# An antibody Fv against an acidic helical face of FliE

A helical surface crowded with glutamate and aspartate poses a problem of charge. A binder that covers those carboxylates displaces some of their water and has to offer salt bridges or hydrogen bonds in return. The target here was the flagellar hook-basal body complex protein FliE from Nostocales.

Target sequence: MEYRKLFQQQLKTLEELGEQIENDAGGQIEESPKNEHGMFINQELANDTFAAVLAAQEIKAIVQRFQAYLNNSQQA

Starting Fv: VH: EVQLVESGGGLVQPGGSLRLSCAASGFNFSDYYMHWVRQAPGKGLEWVAVVKPSDGKTNYADSVKGRFTISADTSKNTAYLQMNSLRAEDTAVYYCSRGEFFRPGYLRYWGQGTLVTVSS VL: DIQMTQSPSSLSASVGDRVTITCRASQDISYRLAWYQQKPGKAPKLLIYSADRLQSGVPSRFSGSRSGTDFTLTISSLQPEDFATYYCQQDDRSSPSITFGQGTKVEIK

Backbone model:
Amino acid sequence: MEYRKLFQQQLKTLEELGEQIENDAGGQIEESPKNEHGMFINQELANDTFAAVLAAQEIKAIVQRFQAYLNNSQQA
Amino acid sequence: EVQLVESGGGLVQPGGSLRLSCAASGFNFSDYYMHWVRQAPGKGLEWVAVVKPSDGKTNYADSVKGRFTISADTSKNTAYLQMNSLRAEDTAVYYCSRGEFFRPGYLRYWGQGTLVTVSS
Amino acid sequence: DIQMTQSPSSLSASVGDRVTITCRASQDISYRLAWYQQKPGKAPKLLIYSADRLQSGVPSRFSGSRSGTDFTLTISSLQPEDFATYYCQQDDRSSPSITFGQGTKVEIK
């Protein structure tokens, strides 16, 4: 029980970090200057922000999987 | 340039129905969550519904569940709000809004709104 | 359902004043809170995302903070163009379910 609470807290902290990363990178992508054809002007920045969003999404998926594990095992 | 244009507002009697449209341009319509947000005269903002056009995933505020249906037509780049069993408290300006691609709950782009008046 | 309670519902202040608006969530929402500004006859404008991150193009006199389920929007030195109504919004990006606070009207004396 005590360790389960610690793990729940750690998963929540990780989720918060993933959401912050995604919010910052997603905002950068939305704000990035584009030419008249809709193509990003600073391609290196765009590549880095897309990579950050994908990384954040993987973090959220990991967190969600183990939160579901913890919720289901509590029913037992 | 992202553009959203609402239409279909008007005067309707209680219990009546009305269909709002949100014509979208300047982005790949099927990829973005589309929201409806309303504002009663002199009151605050109330989120109403959301749809993702590519897969039809929807969600609704409790105040409109069972009465309103949000939908999207990707061939016309248009989102719709079908409003049934209208009540006086549904009187509001209805805005459509597009979420951001990776931040879909952030309502960055808004139309000008369309007024719905429900009056007996 | 998550409820967002804003306070005050309205306030009057002078140019140069420090203005503080609070929003309380009915349960833990982490940092999933945005602040919007709405001027009369206009659609809302996003100011703050993730509770404390300033949106691009928004003046630095605006800031946000979080303490548990209590969130604060601060205007460090009120300007005439800051006359508006401010809304907090619970920001659920995975399956968007949005809740606004009831709004705070800021009037310039």

All structures and binding outcomes here were computed predictions, not measurements. Numbering runs sequentially along each chain, without an antibody scheme, and residues not marked heavy or light belong to the target.

At the start, the light chain ran along the target from K12 to D24 and also reached E31, while heavy CDR-H3 covered the region around G26 and E30. Each mutant was built on and compared with the reference, the best design up to that point.

## Light-chain polar contacts and CDR-H3

The first mutant combined light R32→K in CDR-L1 with light R53→Q in CDR-L2. These arginines had formed salt bridges with E19 and D24, respectively. The pair was predicted to weaken affinity greatly. The mutant could not be placed reliably on the target. Shortening one cation and removing the other may have undermined both bridges, but their effects could not be separated.

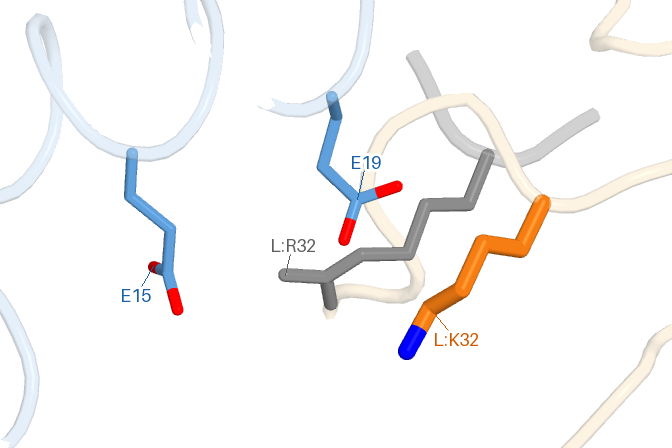
Light R32→K near target E15 and E19, with the old side chain gray, the new one orange and target residues blue. In every panel, a dashed line is a polar contact in that particular model; some don't hold up in repeat predictions, and the text doesn't count them.

Heavy F101→Q replaced a CDR-H3 ring that only grazed E30. As a result, predicted affinity decreased. The binding geometry became uncertain, and so slight an original contact did not explain the loss.

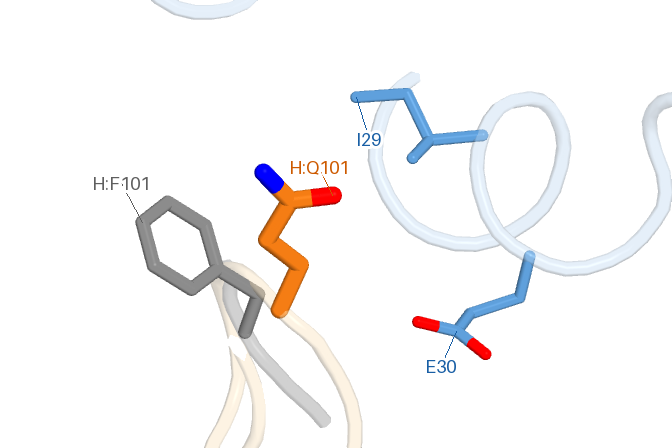
Heavy F101→Q with target I29 and E30.

Light S30→N changed a CDR-L1 serine that hydrogen-bonded to E16. The mutant's modelled grip on the target loosened. No dependable bound structure emerged, though the larger amide may have fitted poorly where a small hydroxyl had reached the carboxylate.

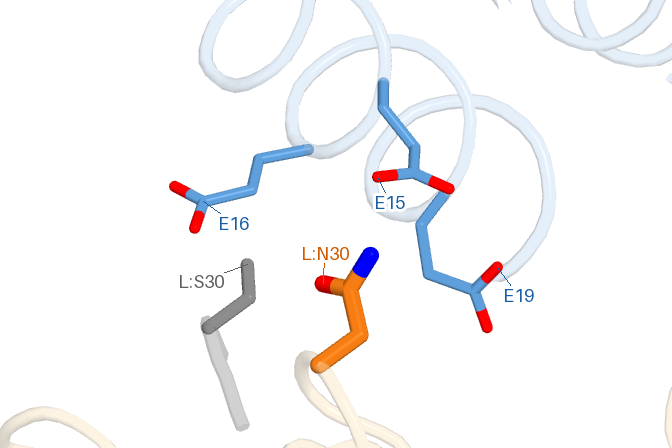
Light S30→N with target E15, E16 and E19.

Heavy E100→N came with light D91→H. Heavy E100 had rested against E30, acid beside acid, while light D91 in CDR-L3 had no lasting contact with the target. Against the reference, this mutant was predicted to bind tighter, and both mutations were carried forward. Heavy N100 still lay against E30, and light H91 stayed clear of the target. The heavy F102 backbone gained a hydrogen bond to E30 as heavy Y109 lost one, and light R93 formed a salt bridge with E19. Relief of charge repulsion was a likely reason, but both mutations removed an acid and neither was tested alone.

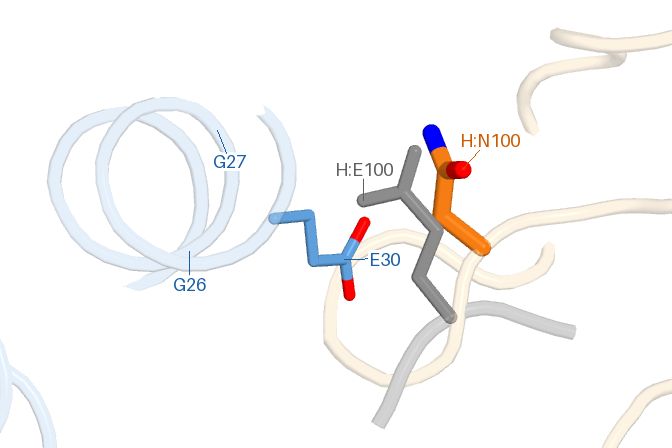
Heavy E100→N with target G26, G27 and E30.

Light R32→F was paired with light Q55→H in CDR-L2. The arginine had bridged to E19, and the glutamine had hydrogen-bonded to E31. Much of the predicted affinity was lost. The position of the Fv could no longer be determined with confidence. Phenylalanine cannot form a salt bridge, although the histidine may also have contributed.

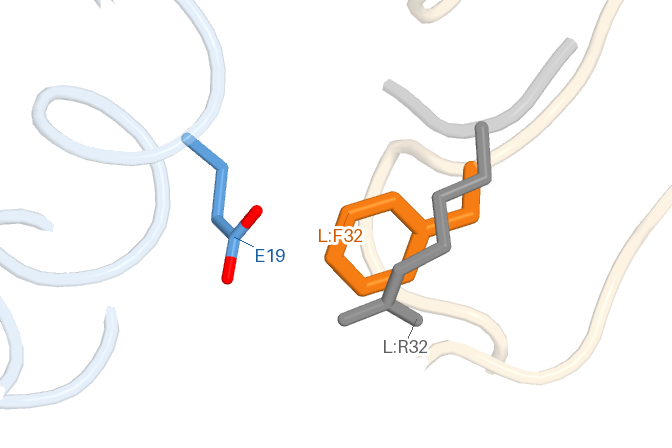
Light R32→F with target E19.

Heavy F101→Q was tried again on the current reference, where the backbone of heavy F101 hydrogen-bonded to E30. Predicted binding came out stronger than for the reference, and the mutation was kept. Heavy Q101 made no persistent contact itself, but heavy N100 now hydrogen-bonded to the G26 backbone, and heavy R103 replaced heavy F102 against G26. The heavy F102 bond to E30 and the light R93 bridge to E19 disappeared. The benefit seemed to come from a resettled loop. Since the same mutation had scored worse earlier, its value apparently depended on heavy N100, light H91 or both.

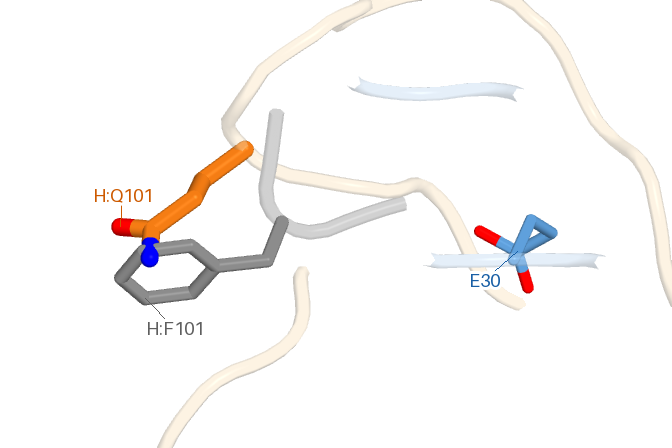
Heavy F101→Q with target E30.

## The surface from N23 to E30

Heavy Y109→R in CDR-H3 was combined with light S50→D in CDR-L2. The tyrosine had leaned on E30, and the serine had hydrogen-bonded to N23. Together they were predicted to weaken affinity sharply. Heavy R109 formed a salt bridge with E30 and light D50 kept a bond to N23, but the Fv shifted and heavy N100 lost its hydrogen bonds to G26 and E30. That disruption, or the extra acid facing an acidic surface, may have outweighed the new bridge.

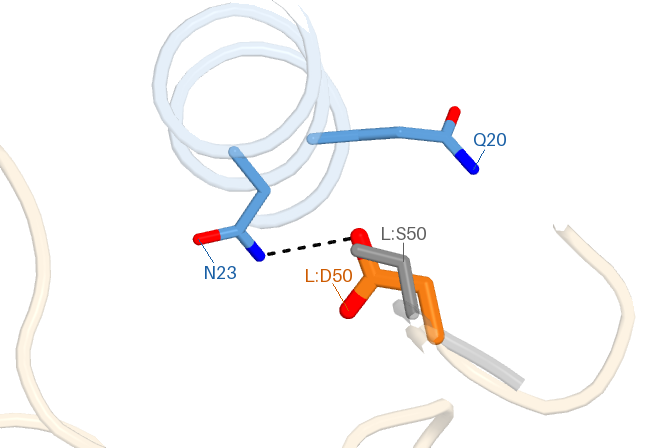
Light S50→D with target Q20 and N23.

Light R93→K altered a CDR-L3 arginine that lay against E19, bridged to E22 and hydrogen-bonded to N23. Predicted affinity held roughly steady, and the reference stayed. The lysine traded those contacts for a salt bridge with E15. With several acids in reach, a flexible cation could apparently change partners at little cost.

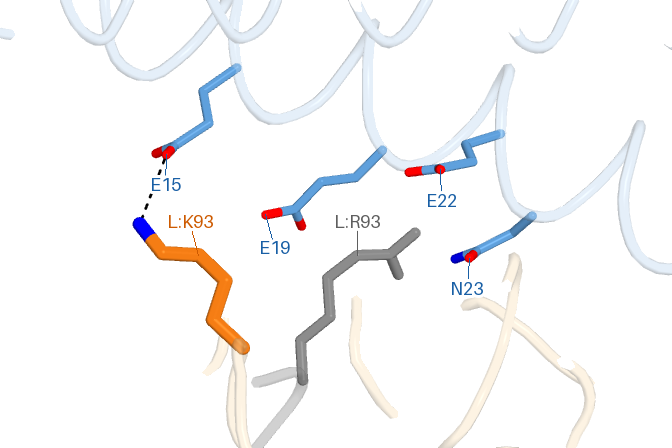
Light R93→K with target E15, E19, E22 and N23.

Heavy N100→L and heavy Y109→N were made together. The asparagine had hydrogen-bonded to E30 and the G26 backbone, and the tyrosine had rested on E30. The modelled grip loosened greatly. Heavy L100 only brushed E30, heavy N109 fell out of contact, and light Q55 lost its bond to E31. Heavy R103 moved from G26 and G27 toward E22. Leucine's inability to replace the amide's hydrogen bonds probably mattered, though so might the missing ring.

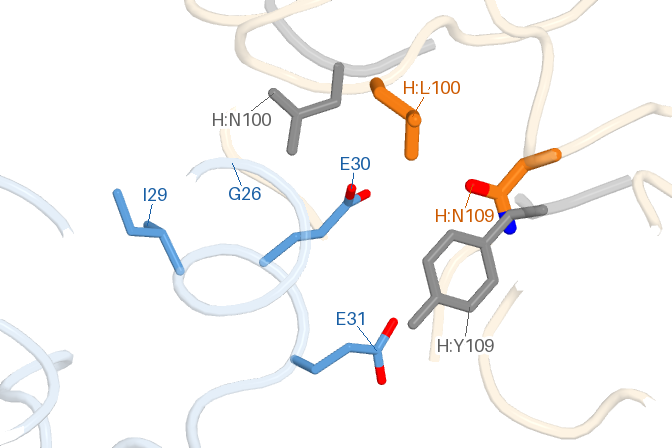
Heavy N100→L and Y109→N with target G26, I29, E30 and E31.

Heavy Y106→Q replaced a CDR-H3 tyrosine that had only marginal contact with N23. Compared with the reference, the mutant was predicted to bind far more weakly. The glutamine was equally peripheral, but heavy N100 and R103 came away from G26, and light D28 moved close to the like-charged E16. The ring may have supported the loop's shape from behind the contact surface.

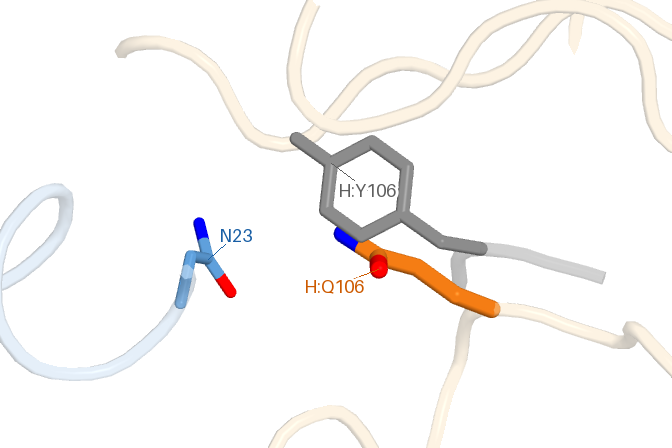
Heavy Y106→Q with target N23.

Heavy N28→T in CDR-H1 accompanied heavy R98→A at the base of CDR-H3. The asparagine had no regular target contact, whereas the arginine formed a salt bridge with E30. The mutant gained predicted affinity and became the reference. Neither new residue engaged the target. Instead, heavy R103 took over the bridge to E30, giving up its contact with G26, and heavy Y32 settled against E30 with a hydrogen bond. Removing the long arginine may have made room for these partners, although a contribution from heavy T28 could not be excluded.

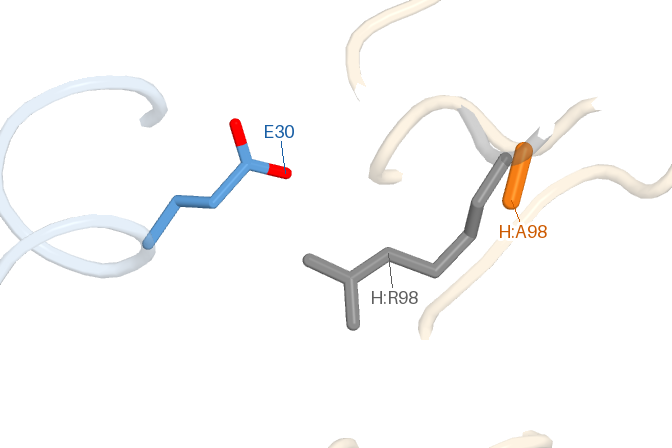
Heavy R98→A with target E30.

## The light chain at N23 and D24

Light Y49→R changed a framework tyrosine that lay against N23 and hydrogen-bonded to D24. Predicted binding came out far weaker than for the reference. The arginine hydrogen-bonded to N23 and bridged to D24, yet heavy R108 lost its bridge to E31 and light R66 approached the positive K12. Light R53 already paired with D24, so another cation probably offered less than the ring's flat, firm surface.

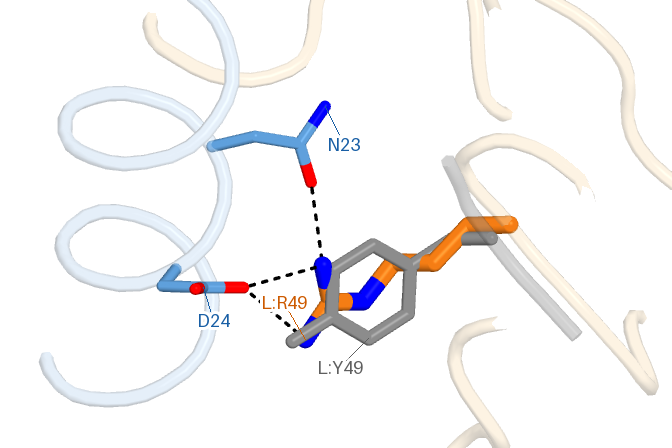
Light Y49→R with target N23 and D24.

Light Y49→R was then combined with light S50→G, replacing the serine that hydrogen-bonded to N23. This pair was predicted to weaken affinity severely. The arginine bonded to D24 and to both the side chain and backbone of N23, while the glycine scarcely reached N23. Heavy Y109 left E30, and light S30 switched from E16 to E19. Even with a smaller neighbor, arginine seemed a poor substitute for the ring.

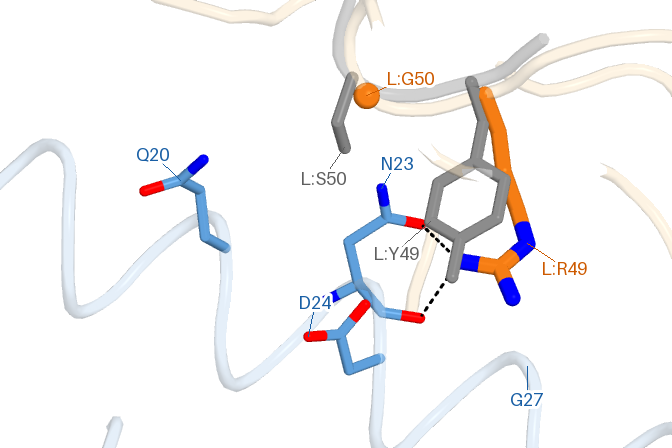
Light Y49→R and S50→G with target Q20, N23, D24 and G27.

## CDR-H3 and CDR-L1 along the helix

Heavy R103→P replaced the arginine that stretched across N23 and G27 and bridged to E30. As a result, predicted affinity fell steeply. The modelling gave no trustworthy placement. Proline removed both charge and reach, and may also have distorted the loop backbone.

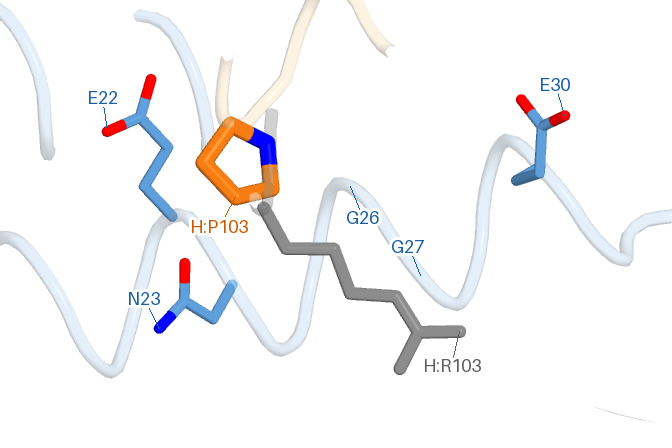
Heavy R103→P with target E22, N23, G26, G27 and E30.

Heavy Y109→S was paired with light R32→K. The tyrosine had rested on E30, and the arginine had bridged to E19. The mutant's predicted grip loosened. The serine made no stable contact, and the lysine hardly reached E19. Heavy Y32 lost its bond to E30, and heavy N100 exchanged its earlier hydrogen bonds for a backbone bond to E30. Both shorter side chains seemed to fall short of their partners, and either could have caused the loss.

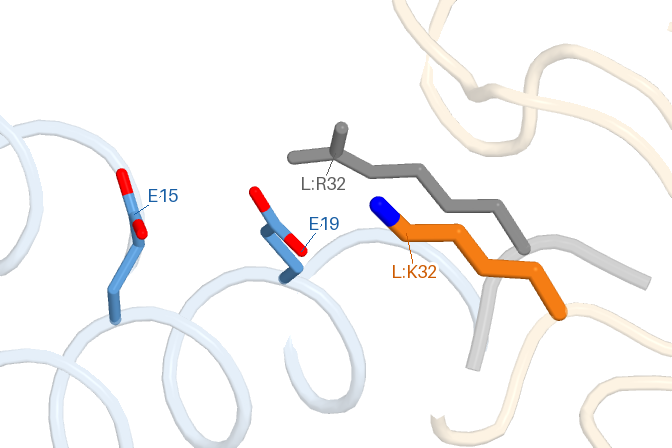
Light R32→K with target E15 and E19.

Heavy Y106→N returned to the tyrosine that skimmed N23. Relative to the reference, this mutant was predicted to bind more weakly. The asparagine also just skimmed N23, while heavy R103 regained contact with G26 and light R66 drew near K12. Direct contacts explained little, but the losses with both amides suggested a structural role for the ring.

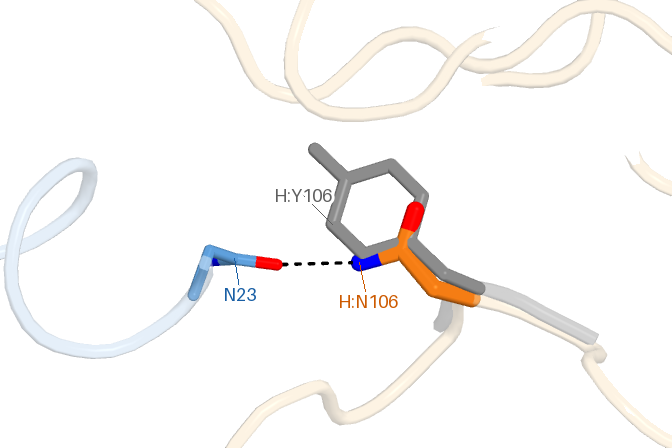
Heavy Y106→N with target N23.

Light Y31→I changed a CDR-L1 ring that lay against E16 and Q20. Predicted affinity was neither clearly gained nor lost, and the mutation was not kept. Isoleucine retained those contacts and also touched E19, suggesting that nonpolar bulk was enough here.

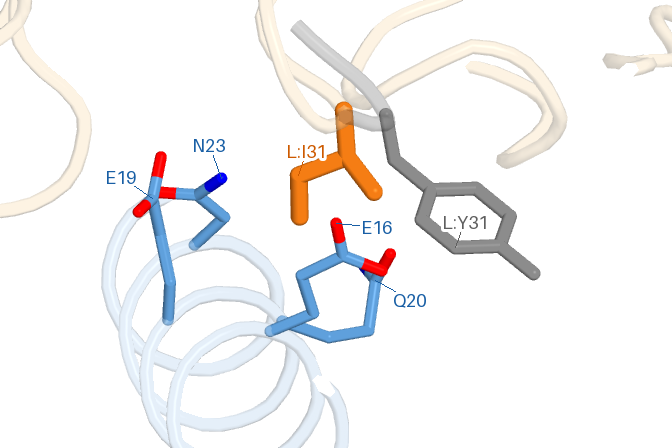
Light Y31→I with target E16, E19, Q20 and N23.

## What the site favored

The best design carried heavy N28→T, R98→A, E100→N and F101→Q, plus light D91→H. It was predicted to bind far better than the starting Fv, with moderate confidence in the modelled interface.

Final Fv: VH: EVQLVESGGGLVQPGGSLRLSCAASGFTFSDYYMHWVRQAPGKGLEWVAVVKPSDGKTNYADSVKGRFTISADTSKNTAYLQMNSLRAEDTAVYYCSAGNQFRPGYLRYWGQGTLVTVSS VL: DIQMTQSPSSLSASVGDRVTITCRASQDISYRLAWYQQKPGKAPKLLIYSADRLQSGVPSRFSGSRSGTDFTLTISSLQPEDFATYYCQQHDRSSPSITFGQGTKVEIK

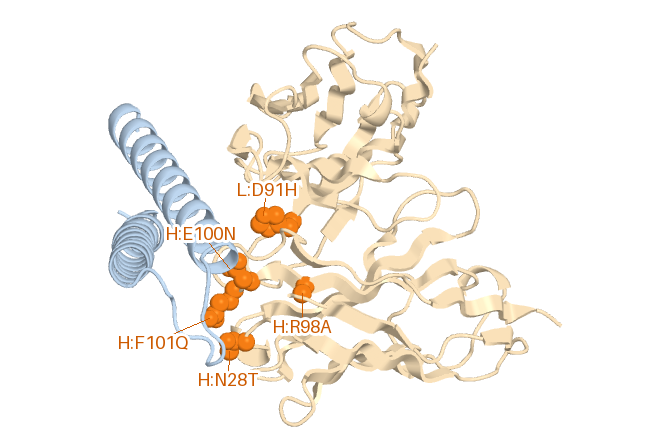
The whole final complex, with the target pale blue, the binder pale orange and side chains that differ from the start as orange spheres.

Around target E30, the predictions favored a neutral hydrogen-bonding amide at heavy 100, arginine at heavy 103 and tyrosines at heavy 32 and 109. Heavy F102 covered the hydrophobic I29 and V53, and heavy R108 paired with E31, though neither was varied. Heavy Y106 was worth keeping despite its slight contact.

On the light chain, they favored tyrosine at 49 against N23 and D24, and a small hydroxyl at 30 for E16. Light R32, R53 and R66 paired with E19, D24 and E16, but the first two were changed only in combinations and the third never. Light 93 accepted either arginine or lysine, and light 31 either tyrosine or isoleucine.

The predictions argued against an acid beside E30, proline at heavy 103, and trading the tyrosines at light 49 or heavy 106 for charged or amide side chains, respectively. Even on this acidic face, they favored a new salt bridge only where the surrounding fit survived.